Designing a nanobody against 3-oxoacyl-ACP reductase

How does a protein grip a surface crowded with both kinds of charge? This site on 3-oxoacyl-ACP reductase, from Bacteria candidate phyla, mixes arginines and acidic residues with a histidine and a few small nonpolar patches across its helices and strands. A binder must compete with water for the polar groups while fitting the shapes between them.

The target sequence is: MGFSADTLRDRVAIVTGASQGIGRAIAVELARVGAHVVACSRRPGALEPVADAVRAEGRRALAVACDVGDARQVDHAVGRTMDTFGRIDLLVNNAG

The starting nanobody is: EVQLVESGGGLVQAGGSLRLSCVASGITLRDTGIAWYRQPPGNERDWVATISPKSIYYADSVKGRFTVSRDNAKNTLYLQMNSLEPEDTATYYCWDEFRIIWGQGTLVTVSS

Predicted complex (target, then binder):
């Protein structure tokens, strides 16, 4: 499937459960089509490979702690996204 | 080269206070989000607090007892820890959420 690298140019996506598996693949693909990615995990240190892959596509990445079952941590992740990018265009809720 | 170096850890009695420092080099703390995490013995790293140019966030377990602040002239992040409890015993780390870089950590031991 051929999406342009500009399909989501400068859009901002939050991806939960992004450290491995489908969440990681989604985060990288969103970057490939132009999005900046906020990658979230209960263990943000595990997000380094995802953030590296997003940056390899020329996009910006944040790695943020977020246990989606904890409202305070969800507020933290949303707040950091808004602080950094000023917008949220897409939420991929893949945690679990 | 980007580095984060924590200091100020030590042994403290329950109920006491301690201030940790995180000195950054290779980045300007004023312009980025930096967080404190802690790793209790035998456990995973837990988020403690984040300061950004616009906002400050705290985990429920430390809200009201810990205060994060920044000195832009010294490019240094601080964690003021008051009313310390034995459960606060951990190695405390700085974390750059944008560059995905940890500091080396500083050990805090709270004795009862």
């Amino acid at each position: 499937m051929g999406f342009s690298a500009d399909t989501l140019r400068d859009r901002v996506a939050i991806v939960t459960g992004a450290s491995q598996g489908i969440g990681r693949a989604i985060a990288v693909e969103l970057a490939r089509v132009g999005a900046h990615v906020v990658a979230c995990s209960r263990r943000p240190g595990a997000l380094e490979p995802v953030a590296d892959a997003v940056r390899a596509e020329g996009r910006r990445a944040l790695a943020v702690a977020c246990d989606v079952g904890d409202a305070r941590q969800v507020d933290h992740a949303v707040g950091r996204t808004m602080d950094t990018f000023g917008r949220i265009d897409l939420l991929v809720n893949n945690a679990g | 080269e980007v580095q984060l170096v924590e200091s100020g850890g030590g042994l403290v009695q329950a109920g006491g206070s301690l201030r940790l420092s995180c000195v950054a080099s290779g980045i300007t703390l004023r312009d980025t989000g930096i967080a404190w995490y802690r790793q209790p013995p035998g456990n995973e790293r837990d988020w403690v607090a984040t300061i950004s140019p616009k906002s400050i966030y705290y985990a429920d377990s430390v809200k009201g007892r810990f205060t994060v602040s920044r000195d832009n002239a010294k490019n240094t992040l601080y964690l003021q820890m008051n009313s310390l409890e034995p459960e606060d015993t951990a190695t405390y780390y700085c974390w750059d959420e944008f560059r995905i870089i940890w500091g080396q950590g500083t050990l805090v031991t709270v004795s009862s």

Every structure and outcome here is computed, and none has been tested experimentally. Numbering runs sequentially along each chain, with no antibody scheme. Each round mutates the parent sequence, meaning the best design so far.

Round 1 makes F98E in CDR3, where F98 rests on target L62 and its backbone hydrogen-bonds to target R55. True or false: the mutant is predicted to bind less well than its parent.

Result: False; it is predicted to bind better, and F98E is kept. E98 retains both contacts and adds a salt bridge to target R60, while binder W95 gains a hydrogen bond to the target's A63 backbone. An acid probably suits this arginine-lined spot better than a ring does.

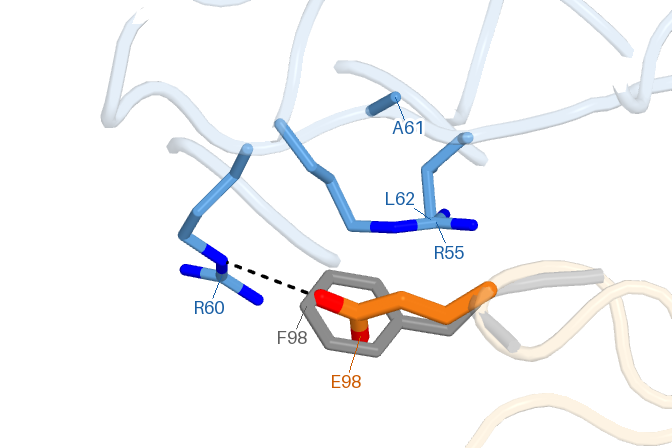
F98E beside target R55, R60 and L62, with the old side chain gray, the new one orange and target residues blue. Here and below, any dashes link polar atoms that lie close in one sampled model; only those that persist from model to model count as bonds in the text.

Round 2 tries S52D in CDR2, where the serine hydrogen-bonds to target D83. Does this improve predicted binding?

Result: No, it is a step back. D52 forms a salt bridge with target R80, but loses the hydrogen bond and sits close to D83. Repulsion between the acids likely outweighs the gain.

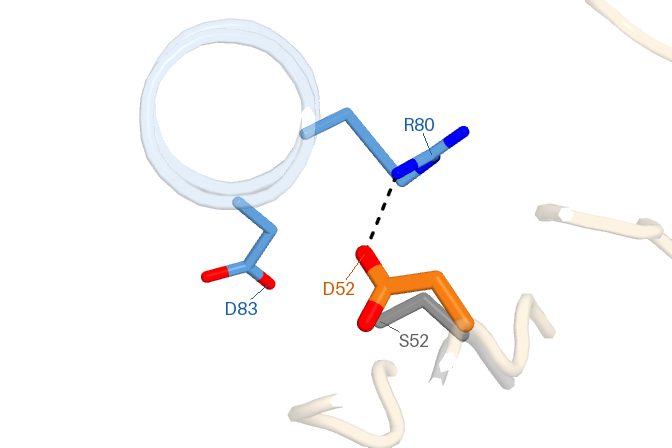
S52D with target R80 and D83.

Round 3 combines T50I+Y57L in CDR2. T50 touches and hydrogen-bonds to target H76. Y57 lies against target H76, G79 and R80, hydrogen-bonding to D83 and the G79 backbone. Is the variant predicted to bind worse than its parent?

Result: Yes, far worse, and it cannot be placed reliably on the target. Both hydroxyls are gone, but this round cannot divide the blame.

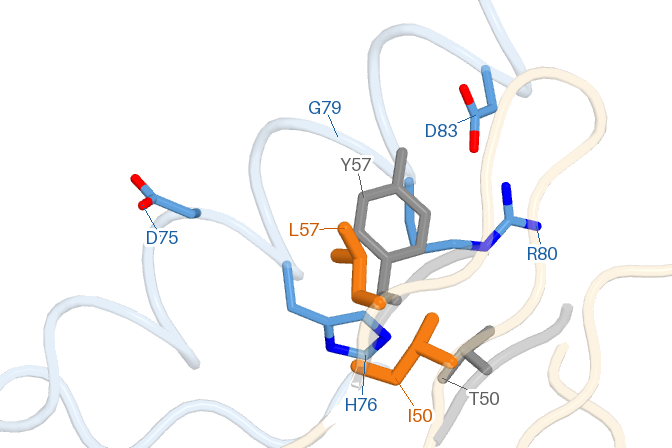
T50I+Y57L laid onto the earlier design's pose, near target H76, G79, R80 and D83.

Round 4 takes Y57L alone, replacing the tyrosine that spans target H76 to D83. In your view, does the modelled binder stick better?

Result: No, predicted binding is much weaker. L57 touches only H76, and a new hydrogen bond from binder E97 to that histidine does not compensate. Leucine seems to lack both the reach and the hydroxyl needed here.

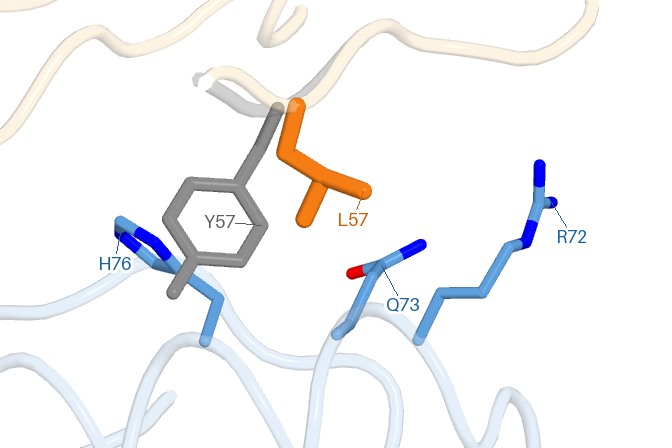
Y57L near target R72, Q73 and H76, with the old binder laid onto the new pose.

Round 5 concerns CDR3's E97, which forms a salt bridge with target R80 and a backbone-to-backbone hydrogen bond with target A63. Suppose E97L is introduced. What happens to predicted binding?

Result: It weakens sharply, and no trustworthy complex emerges. Leucine cannot balance the arginine's charge, which is the likely cause.

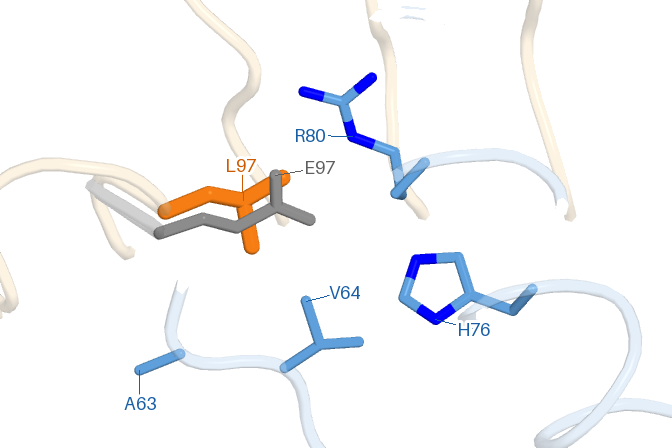
E97L laid onto the earlier design's pose, near target A63, H76 and R80.

Round 6 makes Y57K, offering a positive charge where tyrosine hydrogen-bonds to target G79 and D83. True or false: predicted binding falls below the parent's.

Result: True, far below, and the binder's position becomes uncertain. Lysine could in principle pair with D83, but apparently a flexible chain cannot replace the flat ring and its hydroxyl.

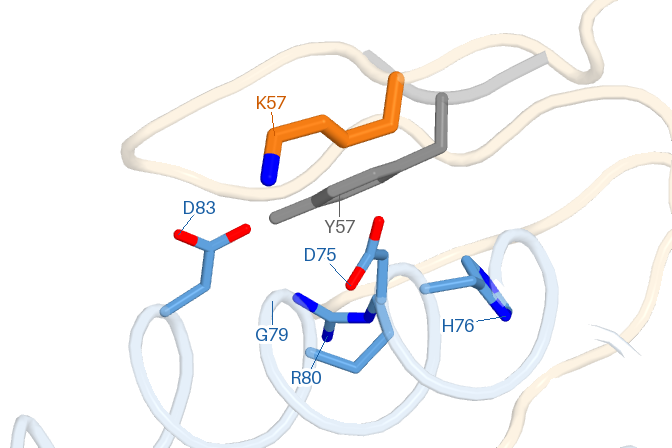
Y57K with target H76, G79, R80 and D83.

Round 7 shortens two CDR3 side chains with E97D+I100A. E97 pairs with target R80 and the A63 backbone, while I100 contacts target E48, A51 and A63. Is this a predicted improvement?

Result: Yes, and both mutations join the parent sequence. D97 keeps the salt bridge and backbone bond, and A100 touches only E48. Binder W95 now meets target E48, W102 hydrogen-bonds to it, and W47 hydrogen-bonds to target H76, although Y57 leaves R80. Smaller side chains may let the tryptophans settle in, but neither mutation can be credited alone.

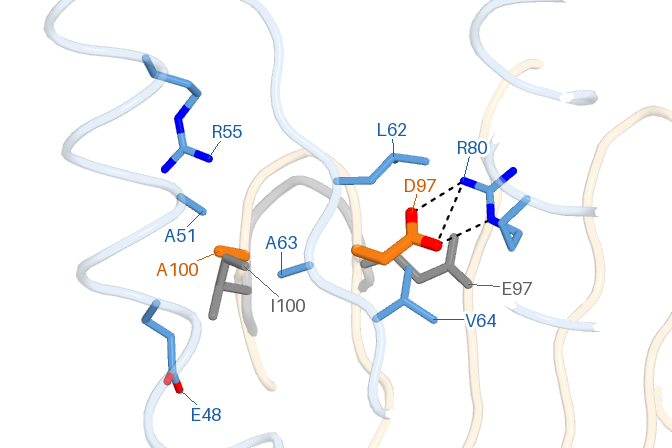
E97D+I100A with target E48, A51, A63 and R80.

Round 8 tests T50V, exchanging the hydroxyl that bonds to target H76 for a methyl. Is the variant expected to bind worse?

Result: Yes, much worse, with no dependable binding arrangement. Valine nearly matches threonine in shape, so the hydrogen bond is probably what matters.

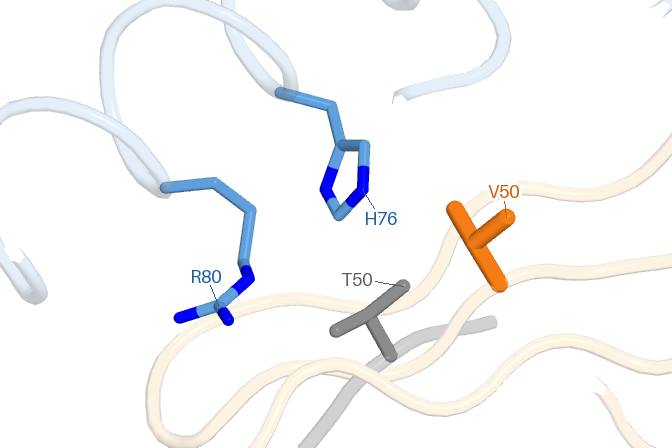
T50V with target H76 and R80.

Round 9 pairs E98D+R99N in CDR3. Both old residues hydrogen-bond to target R55 through their backbones, and E98 also contacts target R60 and L62. Would you expect a tighter modelled grip?

Result: No, predicted binding drops steeply. D98 keeps its backbone bond but leaves R60 and L62 for target R80, and N99 only grazes R55. Binder W47 loses its bond to target H76, and W95 shifts away from target E48. The shorter acid may pull the interface out of alignment, though R99N could contribute.

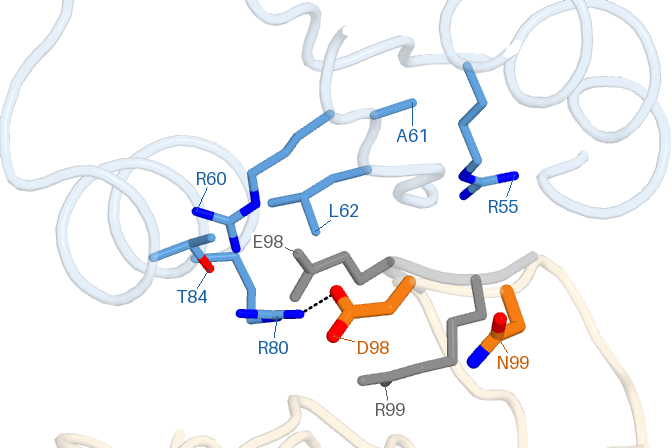
E98D+R99N with target R55, R60, L62 and R80.

Round 10 returns to the threonine bonded to target H76. Suppose T50P is introduced. How does predicted binding respond?

Result: It weakens greatly. P50 still touches H76 but cannot hydrogen-bond to it. Binder W47 loses hold of that histidine, and Y37 loses a bond to the target's A65 backbone. Proline may distort the strand besides removing the hydroxyl.

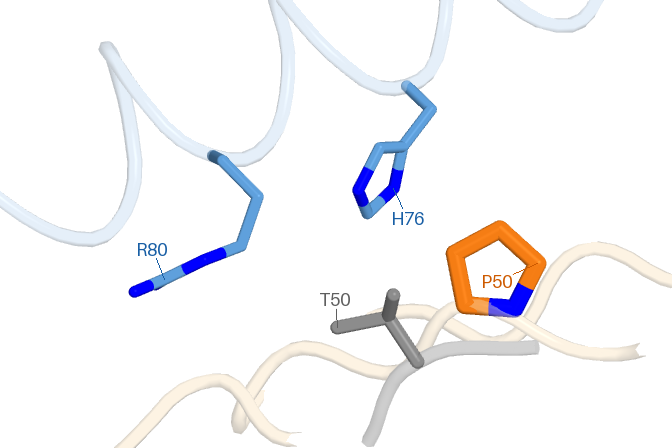
T50P with target H76 and R80.

Round 11 makes S55G in CDR2, where the serine hydrogen-bonds to target D83. True or false: the mutant is predicted to bind less well.

Result: False; predicted binding is about equal, and the parent stays. G55 scarcely reaches D83. The lost bond seems dispensable, perhaps because binder S52 and Y57 also engage that acid.

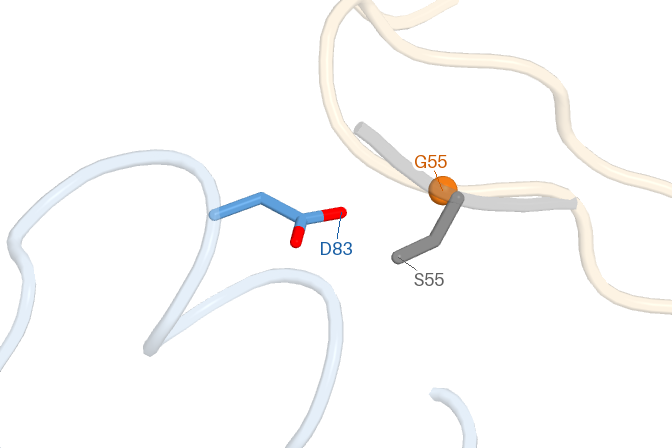
S55G with target D83.

Round 12 combines S55R+A59Y in CDR2. S55 bonds to target D83, while A59 only brushes target R72. Does the pair improve predicted binding?

Result: Yes, and both are carried forward. The binder's new R55 forms a salt bridge with D83 and hydrogen-bonds to the target's G79 backbone. Y59 hydrogen-bonds to target D70 and lies against D70 and R72. Binder K63 also moves clear of the like-charged R72. Any of these could help, and the two mutations' shares are unknown.

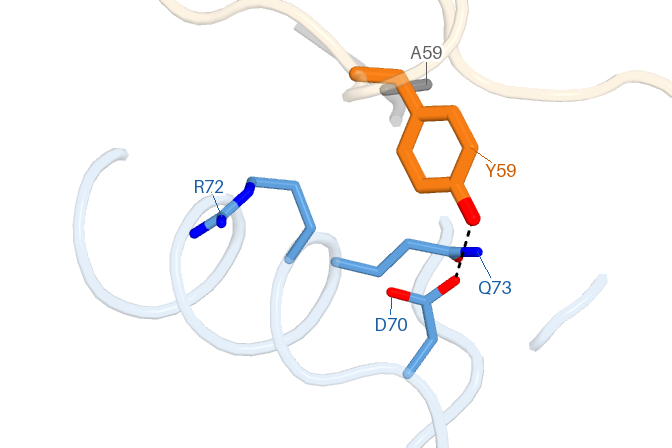
A59Y with target D70, R72 and Q73.

Round 13 tries G33A+R99K. G33, in CDR1, hardly meets target R80, and R99 bonds to target R55 through its backbone. Is predicted binding worse?

Result: No, it is comparable, and neither mutation is kept. A33 rests on R80 and K99 preserves the backbone bond, while binder S52 loses some contact with target D83. These small changes may simply balance.

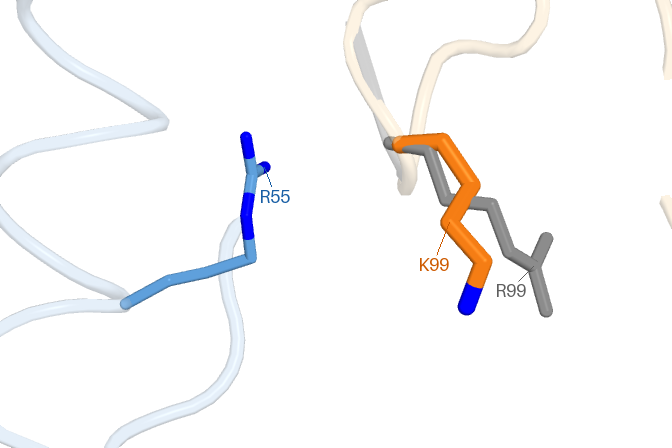
R99K with target R55.

Round 14 makes T50W+A100W, replacing the threonine bonded to target H76 and the alanine touching target E48. Do you think the modelled binder holds on better?

Result: No, it is predicted to bind far worse, with no credible placement. Losing the T50 hydroxyl could suffice, so crowding by W100 is possible but unproven.

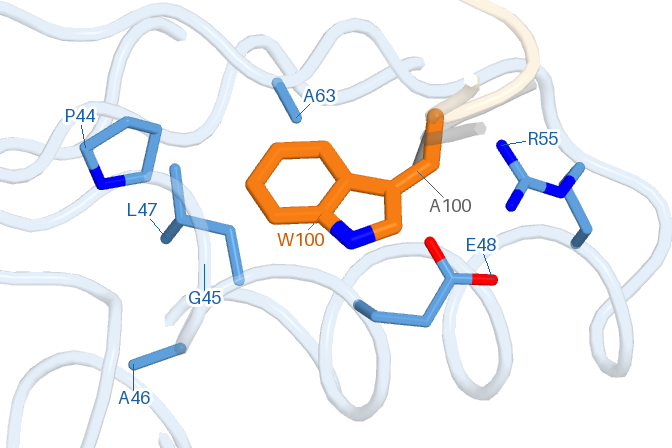
A100W with target P44, G45, E48, R55 and A63.

Round 15 turns to CDR3, where W95 contacts target P44, E48 and A63, hydrogen-bonding to the A63 backbone, and R99 bonds to target R55. Suppose W95Y+R99T is introduced. What happens to predicted binding?

Result: Little changes, and the parent stands. Y95 keeps the A63 contacts but gives up the others, T99 only skims E48 and R55, and binder W102 loses its bond to E48. The contacts do not explain why these losses cost so little.

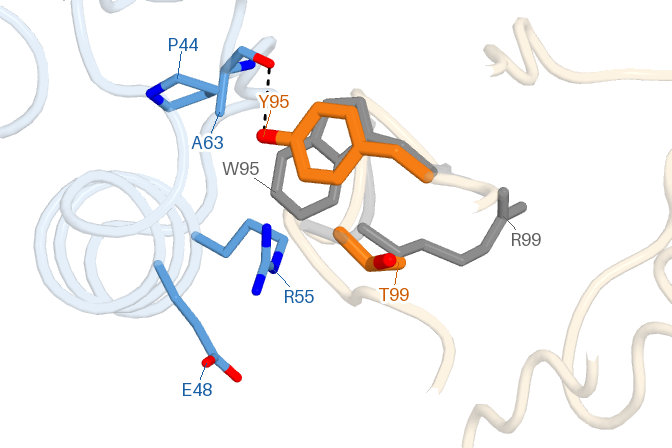
W95Y+R99T with target P44, E48, R55 and A63.

Round 16 makes Y59V+R99I. Y59 engages target D70 and R72, and R99 has its backbone bond to target R55. True or false: predicted binding declines.

Result: True, so both are discarded. I99 keeps the backbone bond, but V59 loses D70 and barely reaches R72. Binder K63 again approaches R72, and W47 loses its bond to target H76. Since position 99 tolerates other changes, the missing tyrosine is the likelier cause, though it is not tested alone.

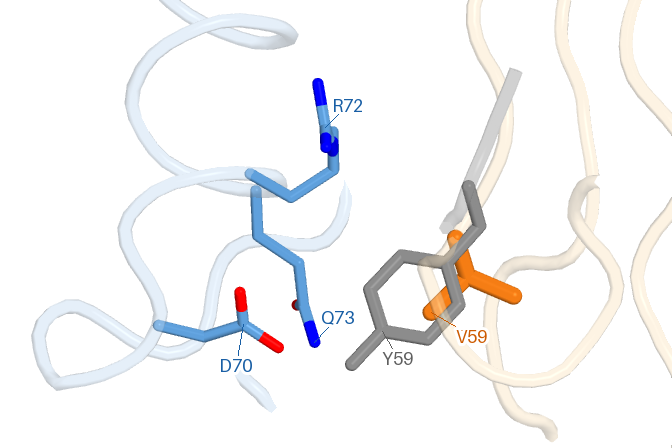
Y59V with target D70, R72 and Q73.

The best design overall comes from round 12 and carries S55R+A59Y+E97D+F98E+I100A. It has a confidently modelled interface and is predicted to bind far better than the start.

Its sequence is: EVQLVESGGGLVQAGGSLRLSCVASGITLRDTGIAWYRQPPGNERDWVATISPKRIYYYDSVKGRFTVSRDNAKNTLYLQMNSLEPEDTATYYCWDDERAIWGQGTLVTVSS

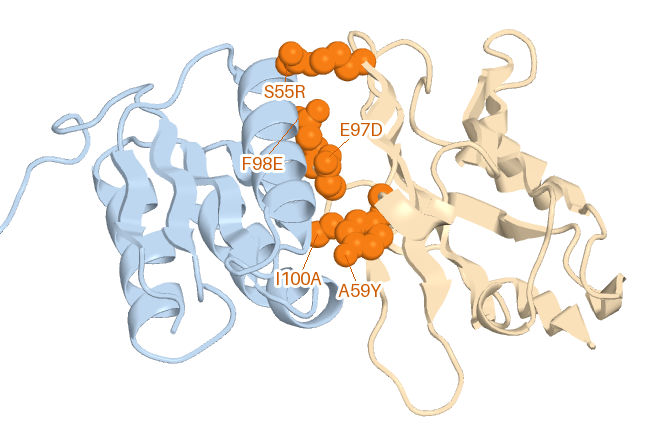
The final complex, with the target pale blue, the binder pale orange and side chains that differ from the start as orange spheres.

What does this target want? The predictions favor threonine at binder position 50 to hydrogen-bond with target H76, and tyrosine at 57 to span H76, G79 and D83. In CDR3 they favor an acid at 97 for target R80 and glutamate at 98 for target R60, with the backbone bonding to target A63 and R55. Arginine at 55, tyrosine at 59 and alanine at 100 are also favored, though each arrives with a partner mutation. Position 95 appears to accept tryptophan or tyrosine, and 99 seems fairly permissive.

The predictions argue against removing the hydroxyl at 50, the tyrosine at 57 or the charge at 97, and against placing an acid at 52, beside target D83. Less certainly, they discourage shortening the side chains at 59 and 98.